A minibinder for Sigma-70 region 2, followed edit by edit

The target is Sigma-70 region 2 from Peptostreptococcaceae, part of the bacterial transcription factor family that helps RNA polymerase recognize promoters. The binder is a 74-residue minibinder built from three helices. Every structure and every binding outcome described here is computed, and nothing has been measured in the laboratory.

Target sequence: MNNFKTYEDVENLVVIFFEGDEYEKTQALEEIISSFKPLIVKLMMKYFHRYDEDFMQDGIVELIQRTISYDYKKYHKFSGYIKFYMEHYFRRLYFKQNFEQNISCDELYDTDISQNDIYDYEITSMVENLEEKQCYIIRENVLKNKKLKKVARDMNISYIYAKKIKKRAIENLKKSM
Starting design: SSLKEEIEYGLSEAKKVGPADFQLGFLQEMLDFYKDKLESLDGRNSKLARRKKKQLREAIETVKELMEEVRENN

Co-folded model of the target and the binder:
Amino acid sequence: MNNFKTYEDVENLVVIFFEGDEYEKTQALEEIISSFKPLIVKLMMKYFHRYDEDFMQDGIVELIQRTISYDYKKYHKFSGYIKFYMEHYFRRLYFKQNFEQNISCDELYDTDISQNDIYDYEITSMVENLEEKQCYIIRENVLKNKKLKKVARDMNISYIYAKKIKKRAIENLKKSM
Amino acid sequence: SSLKEEIEYGLSEAKKVGPADFQLGFLQEMLDFYKDKLESLDGRNSKLARRKKKQLREAIETVKELMEEVRENN
Repeated sequence: MNNFKTYEDVENLVVIFFEGDEYEKTQALEEIISSFKPLIVKLMMKYFHRYDEDFMQDGIVELIQRTISYDYKKYHKFSGYIKFYMEHYFRRLYFKQNFEQNISCDELYDTDISQNDIYDYEITSMVENLEEKQCYIIRENVLKNKKLKKVARDMNISYIYAKKIKKRAIENLKKSM
Repeated sequence: SSLKEEIEYGLSEAKKVGPADFQLGFLQEMLDFYKDKLESLDGRNSKLARRKKKQLREAIETVKELMEEVRENN
């Protein structure tokens, strides 16, 4: 329960990252990444409603690039800078994914769809994943504002059970913060 | 929400983070992003693609107008 760094601790890490020797730079970067992994989880849950290792990896890369680009001599609020750019990174990623999906469907329709090869790769992952039920409920109920009773009906589960899954999902999100 | 609302929200958040040069940097990234998406539709002429192109052109103009506004107020 002592993983949080203060604002000042993070600002000190940034100074070490830019001014330290190669060992100090590496250690500071690792601590910066560790400090902001919960933000990345929060954002992927907000926009994509699930934990996904590819989103974590992509988020870490973006965090590193924004850290390198940060002008620490000009600005004083690294955490605010990172929160802003990471949020908008995930917003653009969400836009891009939906943009590509909509265009792909339209092209398939325009090219006379006599057979649609819908890849069924999701079945294996869905059978095994209680955490995906948690993500589904958070996305549909919390982020899309569907009533939880409707979400429960869509999932073929009771409303009481849906509340239980939602409570556990929220608890898991809090642990990642 | 419309793309205009998205751009205006982003600028309002950028104003909380930094001064005009930070805000212009953010707006430039939005401009580049929308231009890239518009270019990705080159050669596509479906009804949906034409609607998306129009929306993206309008977003690009909104970003340019806001960039001018930020420059003029600073």

In the modelled complex, the starting design lies against helical stretches of the target between Arg66 and Asp110, and also touches the loop around Lys74 and Tyr75. On the binder's first helix, Leu3 rests on the target's Phe95, Glu6 forms a salt bridge with Arg91, Tyr9 lies against Arg91, and Glu13, Ala14 and Val17 gather around Phe84. Pro19, in the loop that follows, covers Tyr75. On the second helix, Asp21 pairs with Lys74 and hydrogen-bonds to Tyr75, Phe22 sits among Tyr81, Phe84 and Tyr85, Phe26 meets Phe84 and His88, and Glu29 pairs with Arg66. Further along, Phe33, Lys37 and Leu41 follow the target from Arg92 to Ile103. In the next loop, Arg44 pairs with Glu107 and Ser46 hydrogen-bonds to Asp106. The third helix adds Leu48, Lys52 and Leu56, which reach Phe99, Asn102, Ile103 and Asp106. This design is the first current lead.

The first variant carries p.Ala14Glu and p.Phe22Lys. In the lead, Ala14 is a small residue against the target's Phe84, while Phe22 sits among the aromatic rings of Tyr81, Phe84 and Tyr85. The variant is expected to be a much weaker binder, so the lead stays. The model no longer places the binder with confidence, and no new contacts can be read. A likely reason is that both edits put a charge where the lead offers nonpolar surface to Phe84, though the two effects cannot be separated.

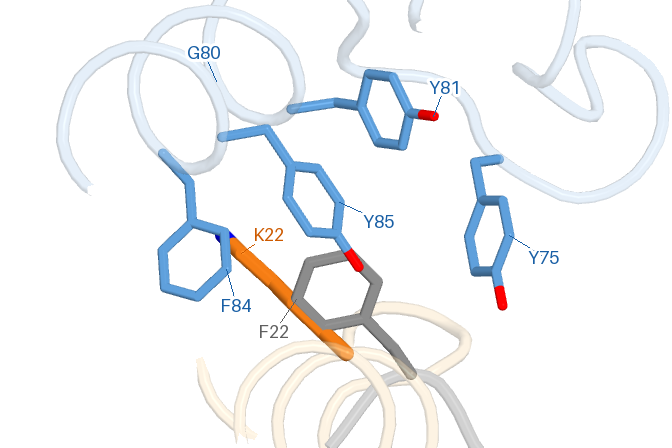
Close-up of p.Phe22Lys laid onto the earlier design's pose, with the old side chain gray, the new one orange and the target's Tyr81, Phe84 and Tyr85 among the residues in blue. Dashes in these pictures mark polar contacts in a single prediction; the description keeps to bonds found in a majority of the models.

The second variant combines p.Tyr9Phe with p.Phe22Arg. Tyr9 lies against the target's Arg91, and Phe22 is again the residue among Tyr81, Phe84 and Tyr85. In silico, this variant ranks far lower than the current lead, which is kept. Here too the predicted placement is unreliable. Arginine, like lysine, swaps an aromatic ring for a positive charge, which may suit this pocket poorly; the part played by the loss of Tyr9's hydroxyl is unknown.

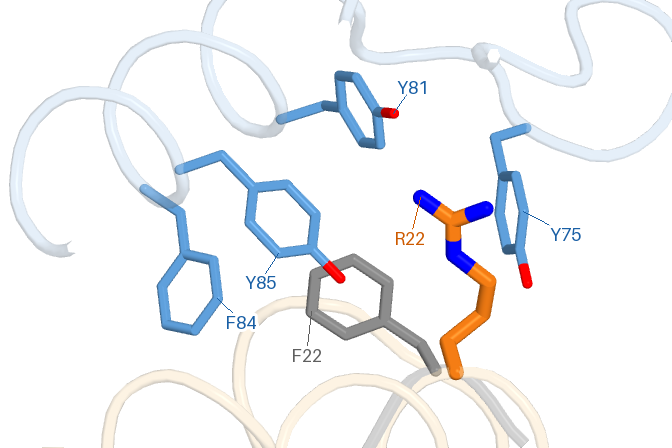
Close-up of p.Phe22Arg laid onto the earlier design's pose, with the target's Tyr81, Phe84 and Tyr85 among the residues drawn.

The third variant moves to the third helix with p.Leu48Glu and p.Leu56Ala. Leu48 touches the target's Asn102, Ile103 and Asp106, and Leu56 rests on Phe99. By the model, the variant is far less likely to bind, and the lead is unchanged. No dependable contacts remain to compare. Glu48 would bring a negative charge toward the target's acidic Asp106, while Ala56 offers less bulk to Phe99; either or both could contribute.

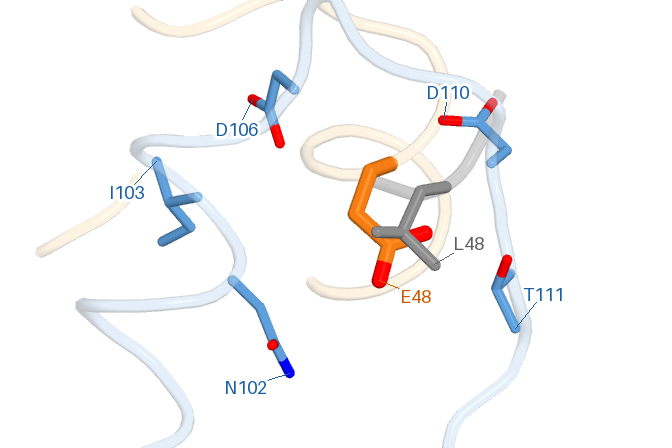
Close-up of p.Leu48Glu, with the target's Asn102, Ile103 and Asp106 among the residues drawn.

The fourth variant edits the loop between helices two and three: p.Asp42Lys and p.Ser46Arg. Asp42 has no steady contact with the target, and Ser46 hydrogen-bonds to Asp106. This variant outperforms the lead in silico and becomes the current lead, carrying both edits. Arg46 now lies against the target's Asp110 and forms a salt bridge with it, while Lys42 still makes no steady contact. The new pairing of opposite charges probably helps, but the edits are not tested apart.

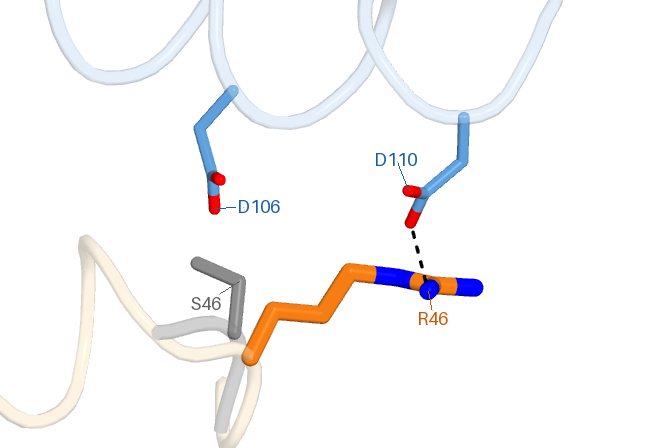
Close-up of p.Ser46Arg, with the target's Asp106 and Asp110 drawn.

The fifth variant, built on that lead, has p.Leu3Tyr and p.Glu13Gln, both on the first helix. Leu3 rests on the target's Phe95, and Glu13 lies against Phe84. The pair is predicted to diminish binding severely, and the lead stays in place. The model gives no trustworthy arrangement for the variant. Tyrosine is larger and more polar than leucine, and glutamine lacks glutamate's charge, but the old contacts do not show why the drop is so large.

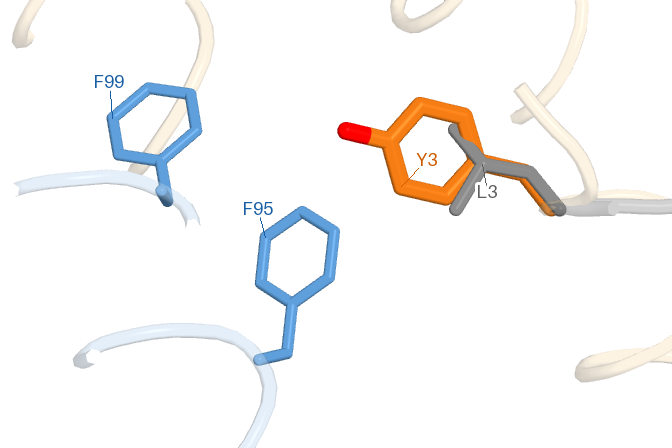
Close-up of p.Leu3Tyr laid onto the earlier design's pose, with the target's Phe95 and Phe99 drawn.

The sixth variant pairs p.Asp21Glu with p.Arg46Ser, which returns position 46 to its starting residue. Asp21 forms a salt bridge with the target's Lys74 and a hydrogen bond to Tyr75; Arg46 holds Asp110. The variant underperforms the lead in silico, though without the collapse seen in some others, and is set aside. Glu21 keeps the salt bridge but loses the hydrogen bond, and Ser46 has no steady contact. The weaker ranking may reflect these lost polar contacts, in proportions that remain unknown.

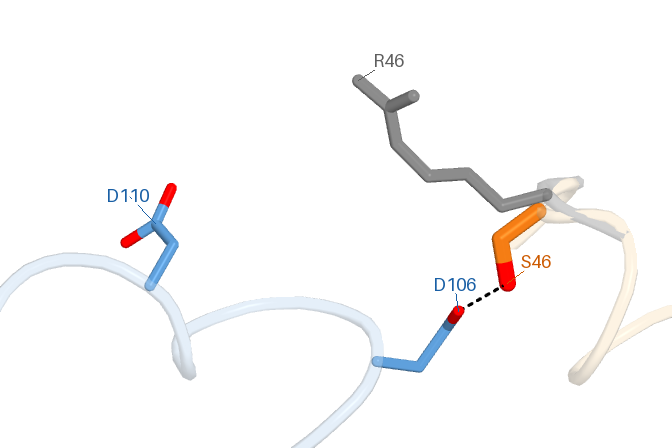
Close-up of p.Arg46Ser, with the target's Asp106 and Asp110 drawn.

The seventh variant has p.Arg46Ile and p.Ala49Val. Arg46 is still paired with the target's Asp110, while Ala49, early in the third helix, only grazes Ile103 and Asp106. The model ranks this variant lower, and the lead does not change. Ile46 finds no steady partner, and Val49 makes only a slight contact with Ile103. Elsewhere, Lys52 gains a contact with Ile103, but Tyr9 loses His88 and Arg44 loses Ile103. An uncharged isoleucine cannot replace arginine's salt bridge, which is a plausible part of the cost.

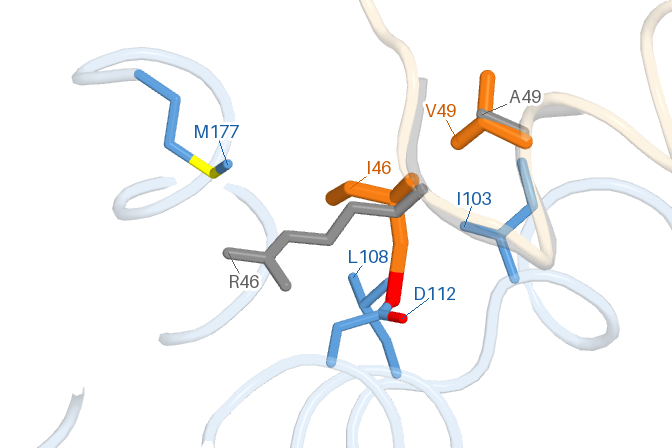
Close-up of p.Arg46Ile and p.Ala49Val, with the old binder laid onto the new pose and the target's Ile103 and Leu108 among the residues drawn.

The eighth variant brings together p.Gly10Ile and p.Lys52Arg. Gly10 lies close to the target's Phe84 and His88 with only slight contact, and Lys52 makes similarly light contact with Asn102 and Ile103. It is expected to be a far weaker binder than the lead, which remains. The predicted complex is too uncertain to give new contacts. Isoleucine is much bulkier than glycine and may crowd the first helix against the target, whereas lysine to arginine keeps the charge; still, neither edit is isolated.

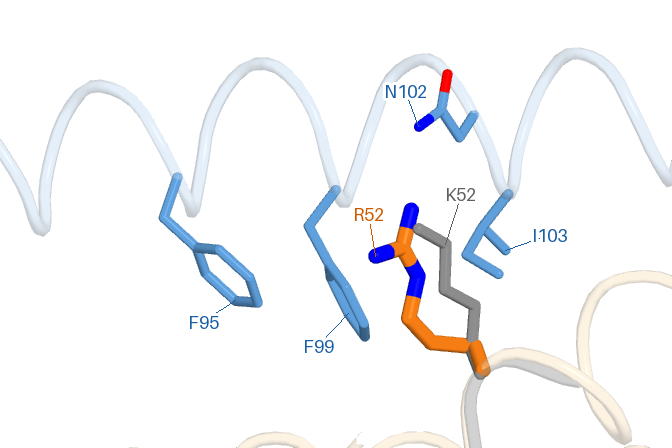
Close-up of p.Lys52Arg laid onto the earlier design's pose, with the target's Phe99, Asn102 and Ile103 among the residues drawn.

The ninth variant changes p.Tyr9Trp and p.Lys52Tyr. Tyr9 touches the target's His88 and Arg91, and Lys52 still makes only light contact with Asn102 and Ile103. This one is more likely to bind, by the model, and it takes over as the current lead with both edits. Trp9 keeps the contacts of the old tyrosine. Tyr52 now lies against Phe99, Asn102 and Ile103 and hydrogen-bonds to Asn102, so its aromatic ring and polar group are a likely source of the gain. One less favorable change is that the binder's Lys37 comes near the target's Lys96, which has the same charge.

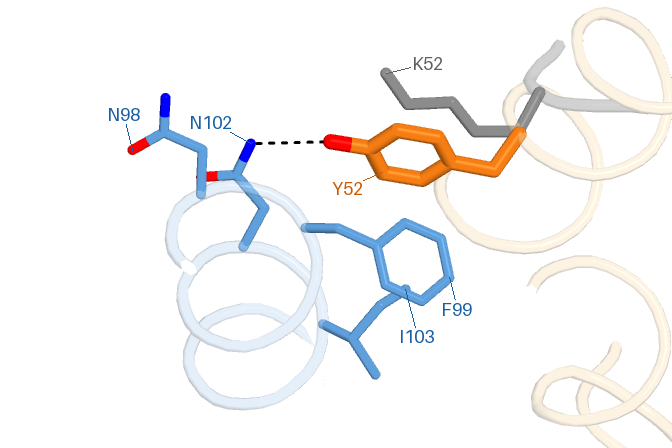
Close-up of p.Lys52Tyr, with the target's Phe99, Asn102 and Ile103 among the residues drawn.

The tenth variant edits the second helix with p.Phe26Arg and p.Glu29Asp. Phe26 rests on the target's Phe84 and His88, and Glu29 now forms salt bridges with both Arg66 and Arg92. Predicted binding falls steeply, and the lead holds. Nothing reliable can be said about the new contacts. Arg26 would replace an aromatic ring with a positive charge in a region that already contains the target's Arg92, which may be unfavorable; the shorter Asp29 could also matter.

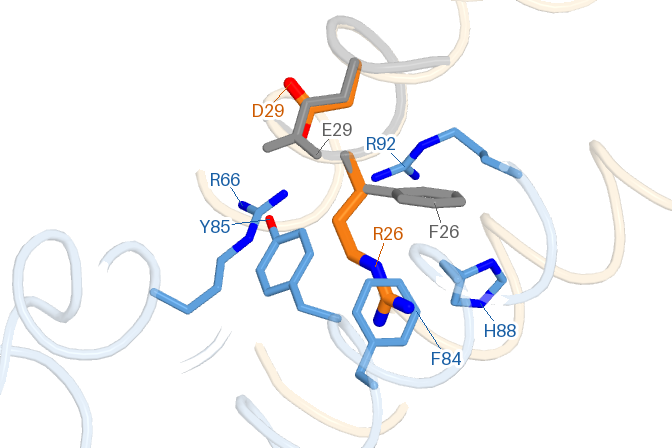
Close-up of p.Phe26Arg and p.Glu29Asp laid onto the earlier design's pose, with the target's Arg66, Phe84, His88 and Arg92 among the residues drawn.

The eleventh variant repeats p.Glu29Asp, now alongside p.Glu13Ala. Glu13 lies against the target's Phe84, and Glu29 bridges Arg66 and Arg92. Against the lead, the variant ranks far lower in silico and is not carried forward. Its modelled placement is again not trustworthy. Aspartate keeps the negative charge but is shorter, so it may not serve both arginines as well; alanine also gives up most of the side chain facing Phe84.

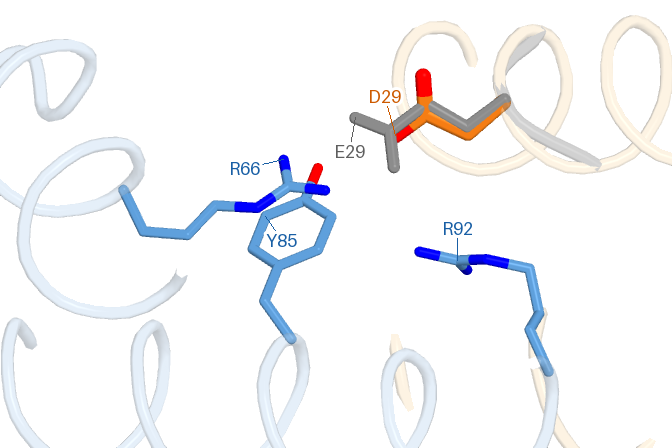
Close-up of p.Glu29Asp laid onto the earlier design's pose, with the target's Arg66, Tyr85 and Arg92 drawn.

The twelfth variant joins p.Ala14Lys to p.Arg44Phe. Ala14 sits against the target's Phe84, and Arg44 touches Ile103 while pairing with Glu107. The model expects a much weaker binder, so the lead is retained. No confident contacts come out of the prediction. Phenylalanine cannot form a salt bridge with Glu107, and lysine adds length and charge where a small residue met Phe84; both are possible causes.

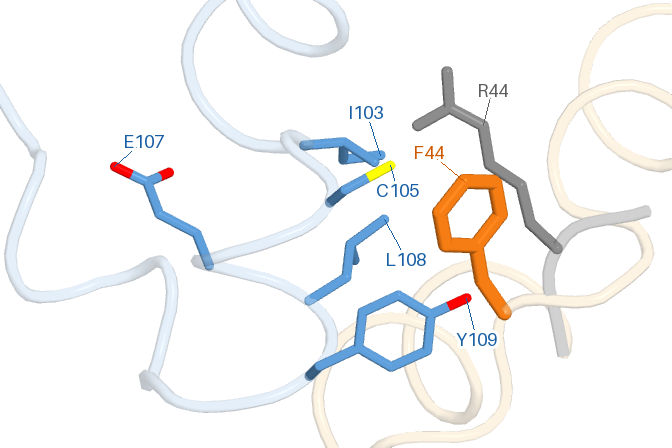
Close-up of p.Arg44Phe, with the target's Ile103, Glu107 and Tyr109 among the residues drawn.

The thirteenth variant contains p.Leu41His and p.Arg46Phe. Leu41 lies on the target's Phe99 and Ile103, and in this lead Arg46 rests against Asp106. The variant underperforms by a wide margin in silico, and the lead stays. The binder's position is left unresolved. Histidine is more polar than leucine beside two nonpolar partners, and phenylalanine removes a positive charge near acidic residues, but the result does not divide the blame.

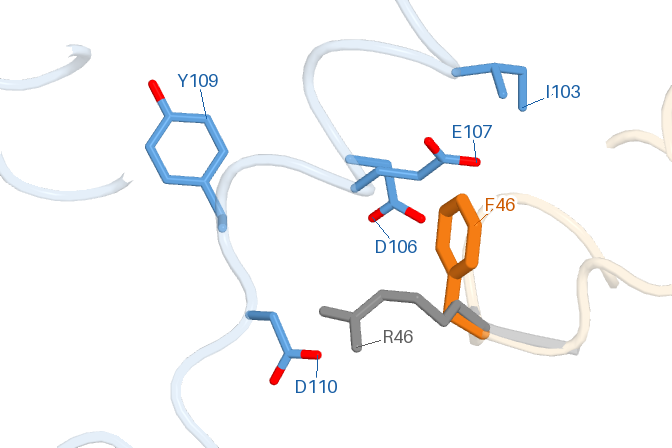
Close-up of p.Arg46Phe laid onto the earlier design's pose, with the target's Asp106, Glu107 and Asp110 among the residues drawn.

The fourteenth variant returns to serine with p.Arg46Ser and adds p.Leu56Phe. Arg46 rests against the target's Asp106, and Leu56 now only brushes Phe99. This variant is predicted to boost binding and becomes the current lead. Ser46 hydrogen-bonds to Asp106, while Phe56 lies against both Phe95 and Phe99. The close approach of Lys37 to the target's Lys96 also disappears. The larger aromatic ring at position 56 probably helps, though its effect is not separated from that of Ser46.

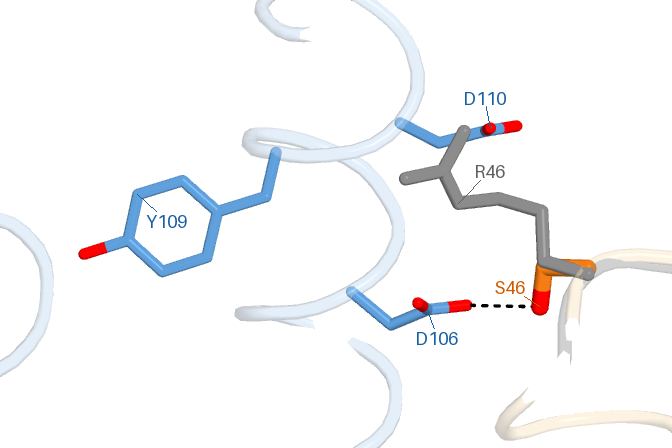
Close-up of p.Arg46Ser, with the target's Asp106, Tyr109 and Asp110 drawn.

The fifteenth variant has p.Val17Ser and p.Phe26Pro. Val17 touches the target's Phe84, and Phe26 covers Phe84 and His88. It is far less likely to bind, by the model, and the lead is unchanged. Once more, the prediction offers no dependable contacts. Proline fits poorly within a helix, and serine is smaller and more polar than valine, so either edit could weaken this side of the interface.

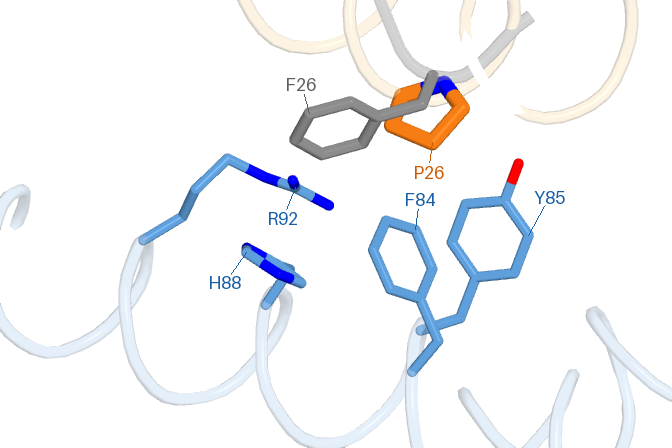
Close-up of p.Phe26Pro laid onto the earlier design's pose, with the target's Phe84, His88 and Arg92 among the residues drawn.

The overall best is therefore the fourteenth variant. It differs from the starting design by p.Tyr9Trp, p.Asp42Lys, p.Lys52Tyr and p.Leu56Phe, with position 46 back to serine. It ranks far higher than the start in silico, and its interface is modelled with confidence.

Final design: SSLKEEIEWGLSEAKKVGPADFQLGFLQEMLDFYKDKLESLKGRNSKLARRYKKQFREAIETVKELMEEVRENN

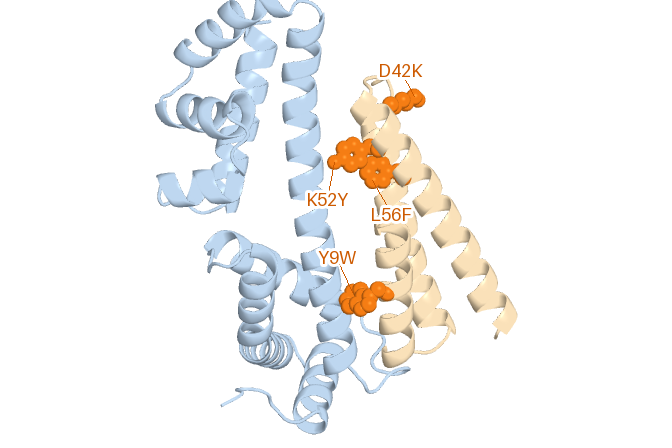
The whole final complex, with the target in pale blue, the binder in pale orange and the side chains that differ from the start shown as orange spheres.

Taken together, the predictions favor a binder that covers the target's aromatic and nonpolar surface and places charges only where partners await them. Around Phe84, they favor phenylalanine at binder positions 22 and 26, with small Ala14 and nonpolar Val17 beside them. Every variant that replaces one of these four ranks far lower, but always with a second edit, so the cost of each alone is unknown. Along Phe95, Phe99 and Ile103, Leu3, Leu41 and Leu48 are worth keeping, with the same caution, and aromatic residues at 52 and 56 appear in the variants that gain.

For charge, the predictions favor keeping Glu29 opposite Arg66 and Arg92, Asp21 opposite Lys74 and Arg44 opposite Glu107. Position 46 is less settled: arginine and serine each appear in improved variants, serine also appears in a weaker one, and isoleucine and phenylalanine appear only in weaker ones. A residue able to make a polar contact with Asp106 or Asp110 seems the safer choice. What to avoid is a charge in the Phe84 pocket, a negative charge near Asp106, and added bulk at Gly10, each a reasonable inference from paired edits rather than an isolated result.